Designing a minibinder against a bacterial ribosomal subunit interface protein

Target sequence: MKIDITSRGFTPSSDLLELINSKLLKLDTFDKNISSIKVVLLKESRAEKVELIVQSKKNTYISKCYSSVFEKTMVKAIDNIKSQIQKGKSTY

Starting binder sequence: SSAARRAADRLVEEADEFLDIFDLSESSKRKVRRRIRRARRAVRDRGDVSRERRAFERAAKTMRGQPDYRAIVRVVAKGFDEIEEALRAQ

The predicted pose of the binder on its target:
């Protein structure tokens, strides 16, 4: 699984990058077929935005979330991706 | 104020989400949740959260060394910033 993090208009701290990598690597526990994750971090005056593009064998999951701080936005984005993965597994 | 109450309610609600993802001991998670809930009560009862913010900062020092300590501090501090900003706007 490859993780590619791009930031727009700012330089993310190493603590933020480590947090993002550590939490995204855990998505393997929900879908073993994830090949890549692209992360776009956008910092605006009142919003810290995260876009996640998760490439899996049969699916592409996309989440675009915002909040006042990247760490919280990342939590929201991960929960959204987990929900999409879970819906894909629930076929009954 | 209505805005400050909404900001405090949002932080309490969001705590269930971020504490589920962040790697902290269960006792630390209980401390964080307790401090956030106390802040919501302070908004309702006094319209001021400065005492509760300092209490959170003290509790957070006991969490140093845990994997996601810095993430918790940043998220909760921003939640307090939002509450205080709403209180000043009244």

All structures and binding effects described here come from computation rather than experiment.

1. The first variant changes the binder's I to Y at position 21, D to Y at 23, R to H at 70 and V to E at 75. In the starting design, the initial parent, I21 lies against target K23, V75 and I78, and D23 grazes target K23. R70 forms a salt bridge with target D15, while binder V75 rests on target E71 and K72. Predicted binding is much weaker. No reliable complex emerges, perhaps because polar groups intrude on nonpolar contacts.

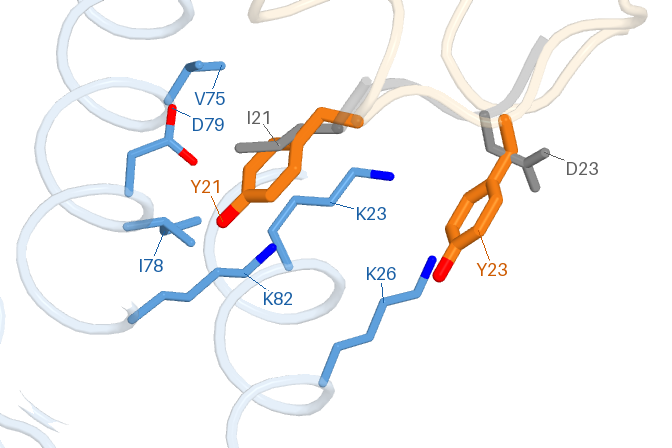
I to Y at 21 and D to Y at 23, overlaid on the parent's pose, with old side chains gray, new ones orange, and target K23, K26, V75, I78, D79 and K82 blue. Throughout, dashed lines are the polar contacts of just the one model drawn; the description keeps to bonds found in a majority of the models.

2. Here D becomes T at position 23, A becomes N at 71, and E becomes W at 85. Binder A71 sits against target L19, while D23 and E85 only brush target K23 and R46, respectively. The combination is predicted to be highly damaging. The binder's placement becomes uncertain, and polar asparagine may be a poor neighbour for leucine.

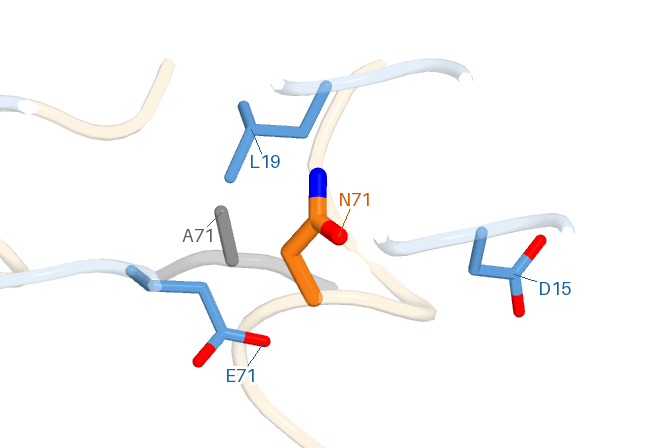
A to N at 71, with target D15, L19 and E71.

3. This variant changes F to W at position 18 and E to D at 82. Binder F18 touches target V75, and E82 hydrogen-bonds to target S68. By the score, the variant is far inferior. One side chain grows and the other shortens, but without a dependable structure the cause stays open.

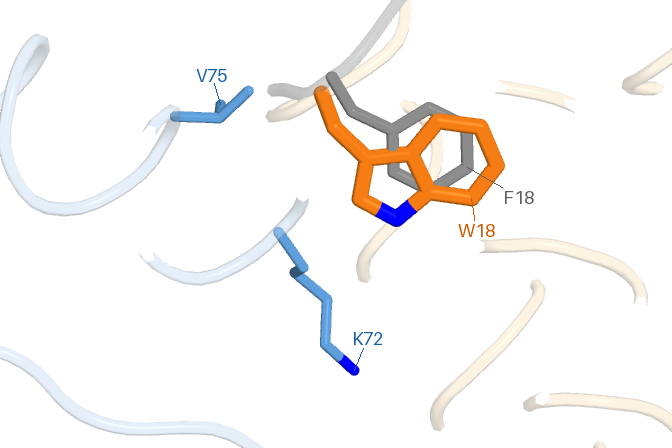
F to W at 18, with target K72 and V75.

4. Two changes fall in helix 4: R to W at position 70 and E to N at 82. The parent's arginine pairs with target D15, and its glutamate bonds to target S68. Predicted binding is sharply reduced. No trustworthy arrangement is found, though losing the positive charge opposite D15 could contribute.

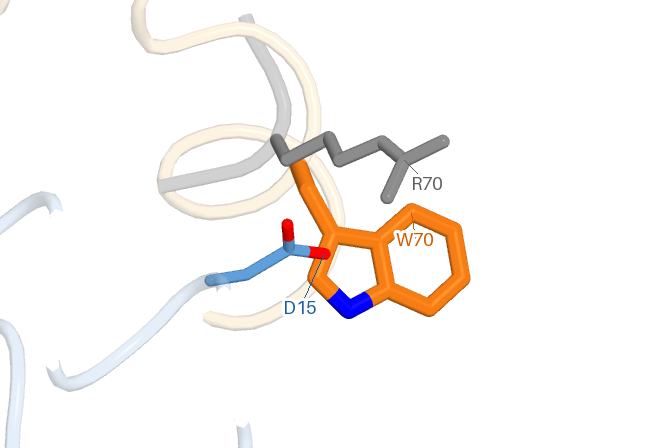
R to W at 70, with target D15.

5. Next come E to L at position 17 and R to M at 74. Binder E17 lies near the like-charged target D79, while R74 both rests on target E71 and forms a salt bridge with it. The pair is predicted to be strongly deleterious. The complex is poorly defined; possibly the lost salt bridge outweighs any relief from repulsion.

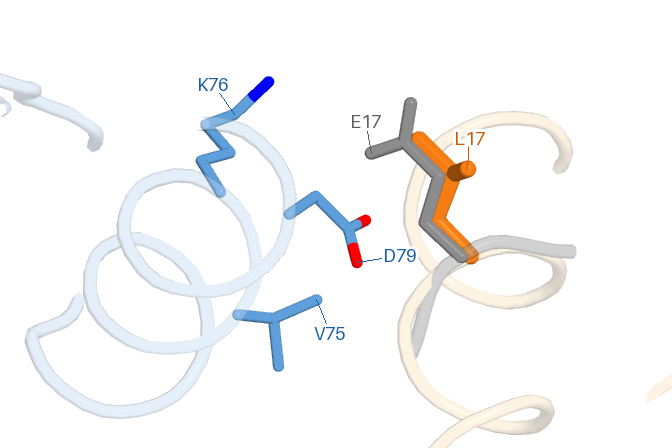
E to L at 17, overlaid on the parent's pose, with target V75, K76 and D79.

6. The changes are E to A at position 14, I to D at 21 and K to Q at 78. Binder E14 pairs with target K72 and K76, I21 covers the patch around target V75 and I78, and K78 leans on target S68 and V69. Predicted binding is far weaker. The binder cannot be placed reliably, plausibly because salt bridges are removed while a charge lands on a nonpolar surface.

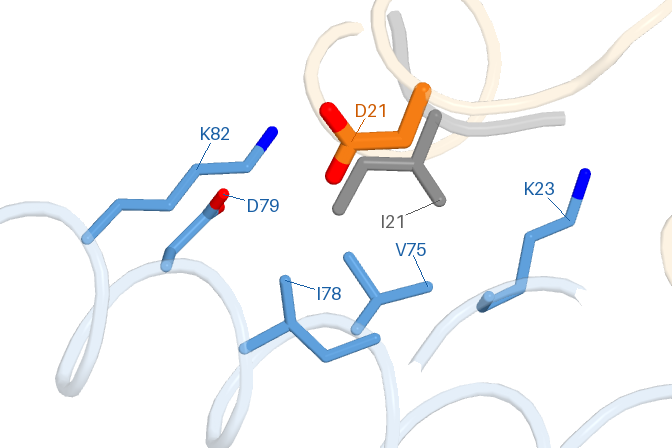
I to D at 21, overlaid on the parent's pose, with target K23, V75, I78, D79 and K82.

7. This variant changes I to F at position 21 and E to D at 82. Binder I21 contacts target K23, V75 and I78, with a backbone hydrogen bond to K23, and E82 bonds to target S68. Predicted binding is greatly improved, and the variant becomes the parent. F21 keeps the same neighbours without the hydrogen bond, and D82 only grazes S68. Binder F22 gains contact with target E71, while E14 loses its bridge to target K76 and F18 eases off target V75. The aromatic ring probably covers the nonpolar patch better, although neither change is tested alone.

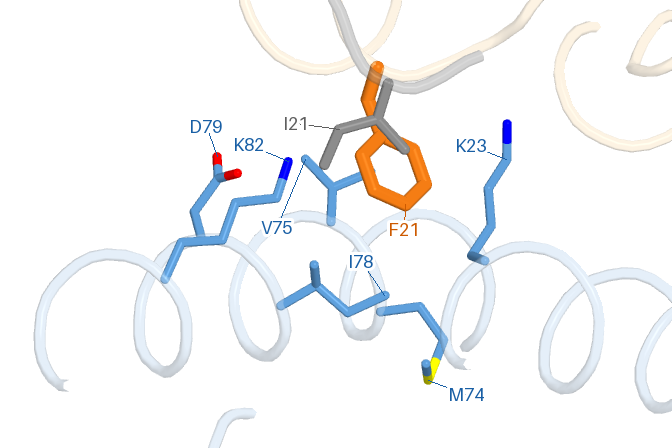
I to F at 21, with target K23, M74, V75, I78, D79 and K82.

8. Now F becomes W at position 18, S becomes K at 27, A becomes G at 55, and A becomes K at 60. Binder F18 scarcely reaches target V75, and the others, in helices 2 and 3, make no lasting target contact. The set is predicted to be advantageous and is carried forward. W18 lies against target K72 and V75, binder E17 gains a salt bridge to target K76, and D82 hydrogen-bonds to target S68. The larger ring plausibly fills a gap. Variant 3 also contains W18 and D82, so their value seems to depend on context, perhaps on F21.

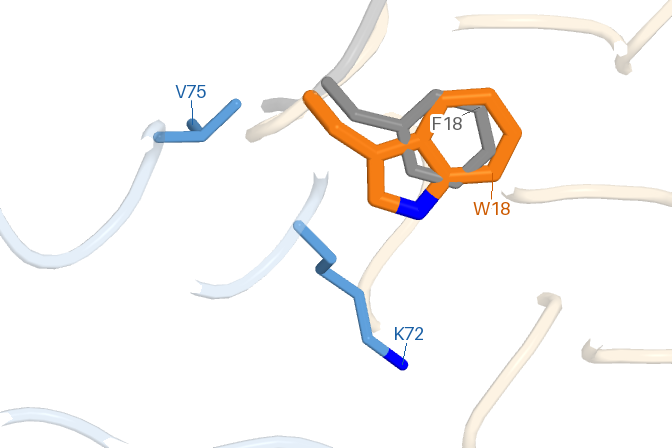
F to W at 18, with target K72 and V75.

9. The binder changes are A to L at position 7, R to E at 10 and R to E at 46. None of these residues, in helices 1 and 2, steadily touches the target. Predicted binding is stronger, making this the new parent. The new side chains also stay off the target, and the bridge from E17 to target K76 disappears. Contacts do not explain the gain; altered overall charge or helix stability might.

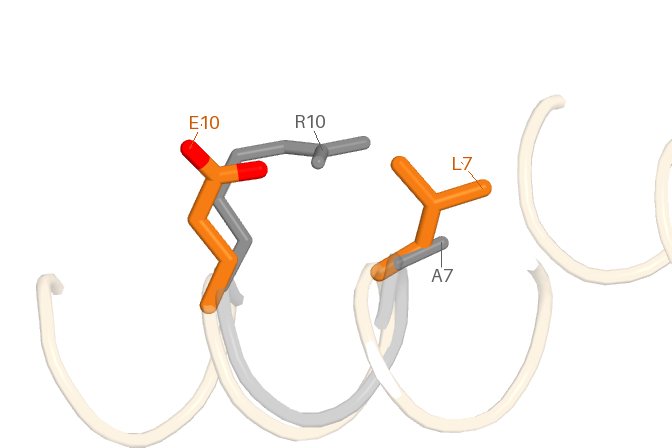
A to L at 7 and R to E at 10, with no target residue near enough to draw.

10. This variant changes K to I at position 31, A to S at 71 and D back to E at 82. Binder K31 has no steady target partner, A71 nestles against target L19 and E71, and D82 now only brushes target S68. These changes are predicted to be very damaging. S71 retains E71 but loses L19, while I31 and E82 add no contacts. Binder E14 loses its bridge to target K76, present again in this parent, and F21 gains a backbone hydrogen bond to target K23. Together with variant 2, this suggests that position 71 prefers a nonpolar side chain.

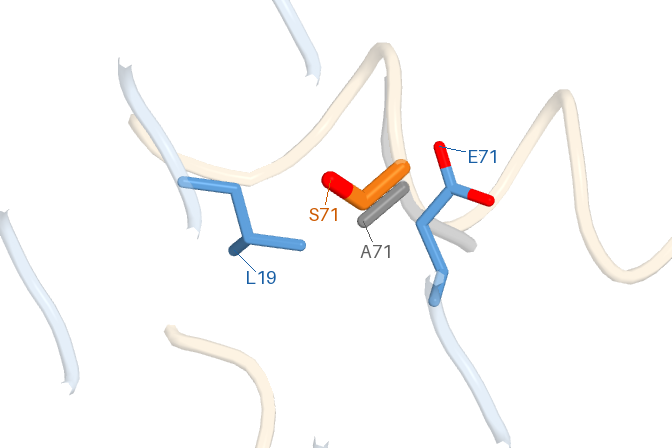
A to S at 71, with target L19 and E71.

11. Here W becomes I at position 18, F becomes P at 22, and E becomes D at 85. Binder W18 touches target K72 and V75, the loop residue F22 spans target L19, E71 and V75, and E85 pairs with target R46. The variant is far inferior by the score. No convincing complex is modelled. Removing both rings likely strips much of the nonpolar contact, and proline may distort the loop.

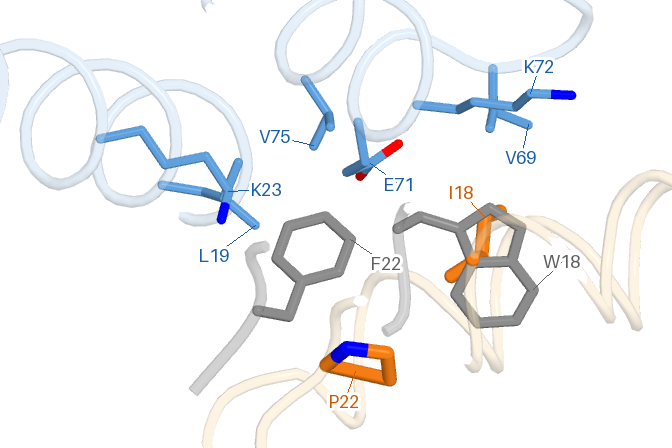
F to P at 22 and W to I at 18, with target L19, K23, V69, E71, K72 and V75.

12. The changes are E to L at position 14, F to N at 21, D to E at 23 and R to E at 74. Binder E14 bridges target K72 and K76, F21 covers target K23, V75 and I78, D23 skims target K23, and R74 pairs with target E71. Predicted binding is greatly reduced. The docking is uncertain, but lost salt bridges, a missing ring and an acid facing E71 could all contribute.

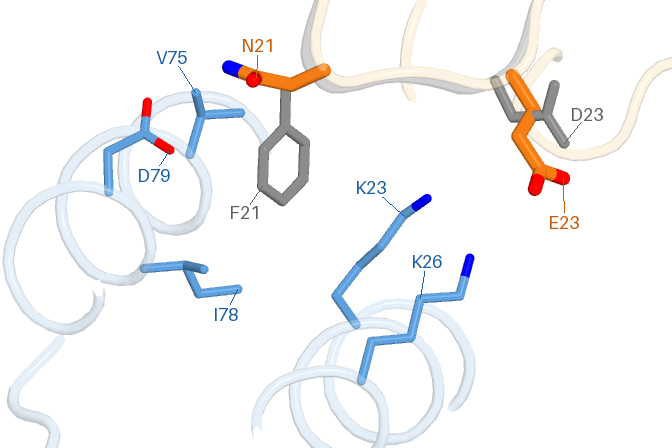
F to N at 21 and D to E at 23, overlaid on the parent's pose, with target K23, K26, V75, I78 and D79.

13. This variant changes L to A at position 7, E to T at 17, F to E at 21 and I to A at 72. Binder E17 touches target V75 near D79, F21 occupies its nonpolar patch, and L7 and I72 lack steady target contacts. The set is predicted to be deleterious. T17 rests on target K76 and D79. E21 keeps target V75 and gains a salt bridge to target K82 and a backbone hydrogen bond to target K23, but it loses I78 and sits near the negative D79. The new polar bonds apparently fail to replace the ring, though the other changes may share the cost.

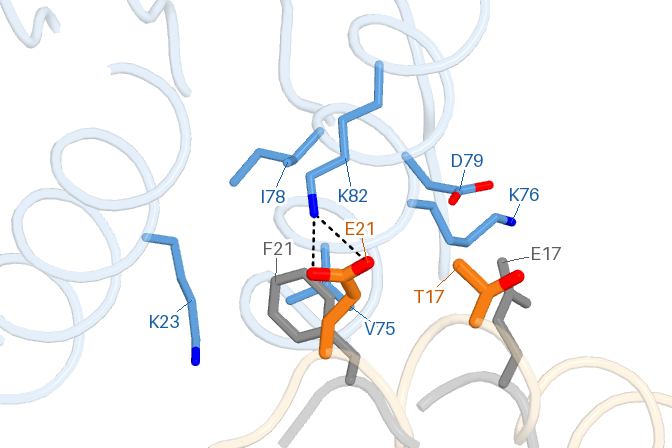
F to E at 21 and E to T at 17, with target K23, V75, K76, I78, D79 and K82.

14. Now E becomes D at position 14, R becomes M at 70, R becomes H at 74, and E becomes Q at 85. All form salt bridges with the target: E14 to K72 and K76, R70 to D15, R74 to E71, and E85 to R46. Predicted binding is weaker. D14 keeps only K72, M70 hardly reaches D15, H74 touches and hydrogen-bonds to E71, and Q85 has no steady partner. The thinning of charge pairs is the likely reason.

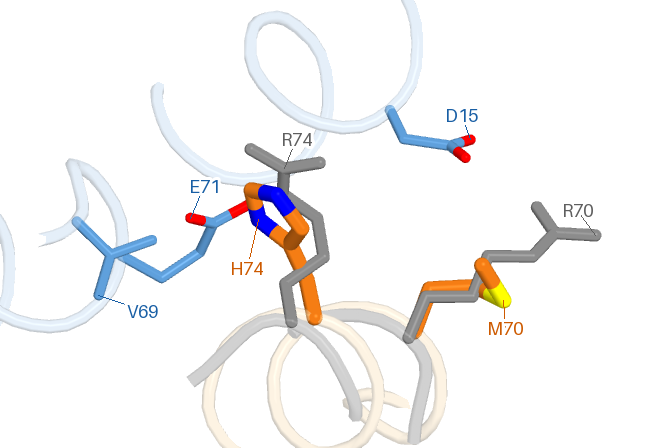
R to H at 74 and R to M at 70, with target D15, V69 and E71.

15. This variant changes F to M at position 21 and R to Y at 74. The parent's ring lies on target K23, V75 and I78, and its arginine pairs with target E71. The changes are predicted to be severely damaging. No reliable binding mode appears; flexible methionine may substitute poorly for the ring, and tyrosine cannot supply the positive charge.

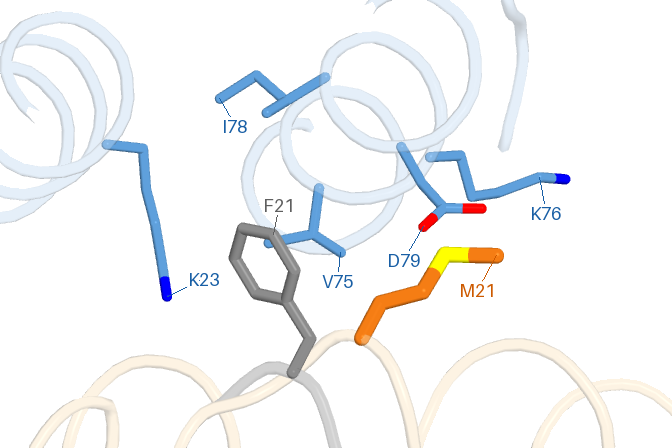
F to M at 21, with target K23, V75, K76, I78 and D79.

16. The changes are F to R at position 21 and D to W at 68. Both old residues meet target K23: F21 by packing that extends to target V75 and I78, and the loop residue D68 by a salt bridge. Predicted binding is much weaker. The binder's position is unresolved, perhaps because K23 loses an acidic partner and gains a positive neighbour.

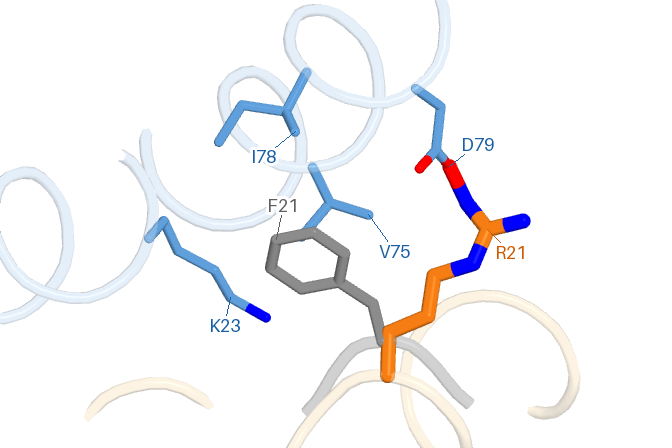
F to R at 21, with target K23, V75, I78 and D79.

The best design is variant 9, which accumulates the changes of variants 7, 8 and 9. It has a confidently modelled interface and is far superior to the start by the score.

Final binder sequence: SSAARRLADELVEEADEWLDFFDLSEKSKRKVRRRIRRARRAVRDEGDVSRERRGFERAKKTMRGQPDYRAIVRVVAKGFDDIEEALRAQ

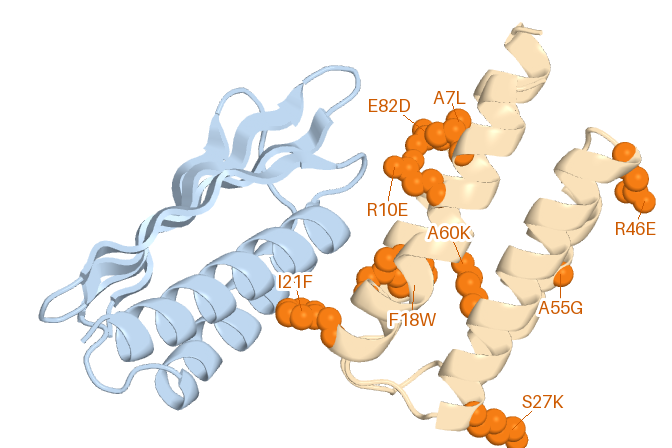
The final complex, with the target pale blue, the binder pale orange, and side chains that differ from the start as orange spheres.

The predictions favor an aromatic cluster of binder W18, F21 and F22 around target V75, reaching target L19, I78, K23 and K72. Beside it, they favor a small nonpolar residue at binder position 71 against target L19. Binder V75 and K78 extend the packing around target V69.

Around this core, the favored design keeps complementary charges: E14 with target K72 and K76, D68 with target K23, R70 with target D15, R74 with target E71, and E85 with target R46. The predictions argue against polar or charged side chains at binder position 21, polar ones at 71, removing the rings at 18 and 22, and neutralizing or reversing the salt bridges. Because every variant combines changes, these preferences for individual positions remain inferences.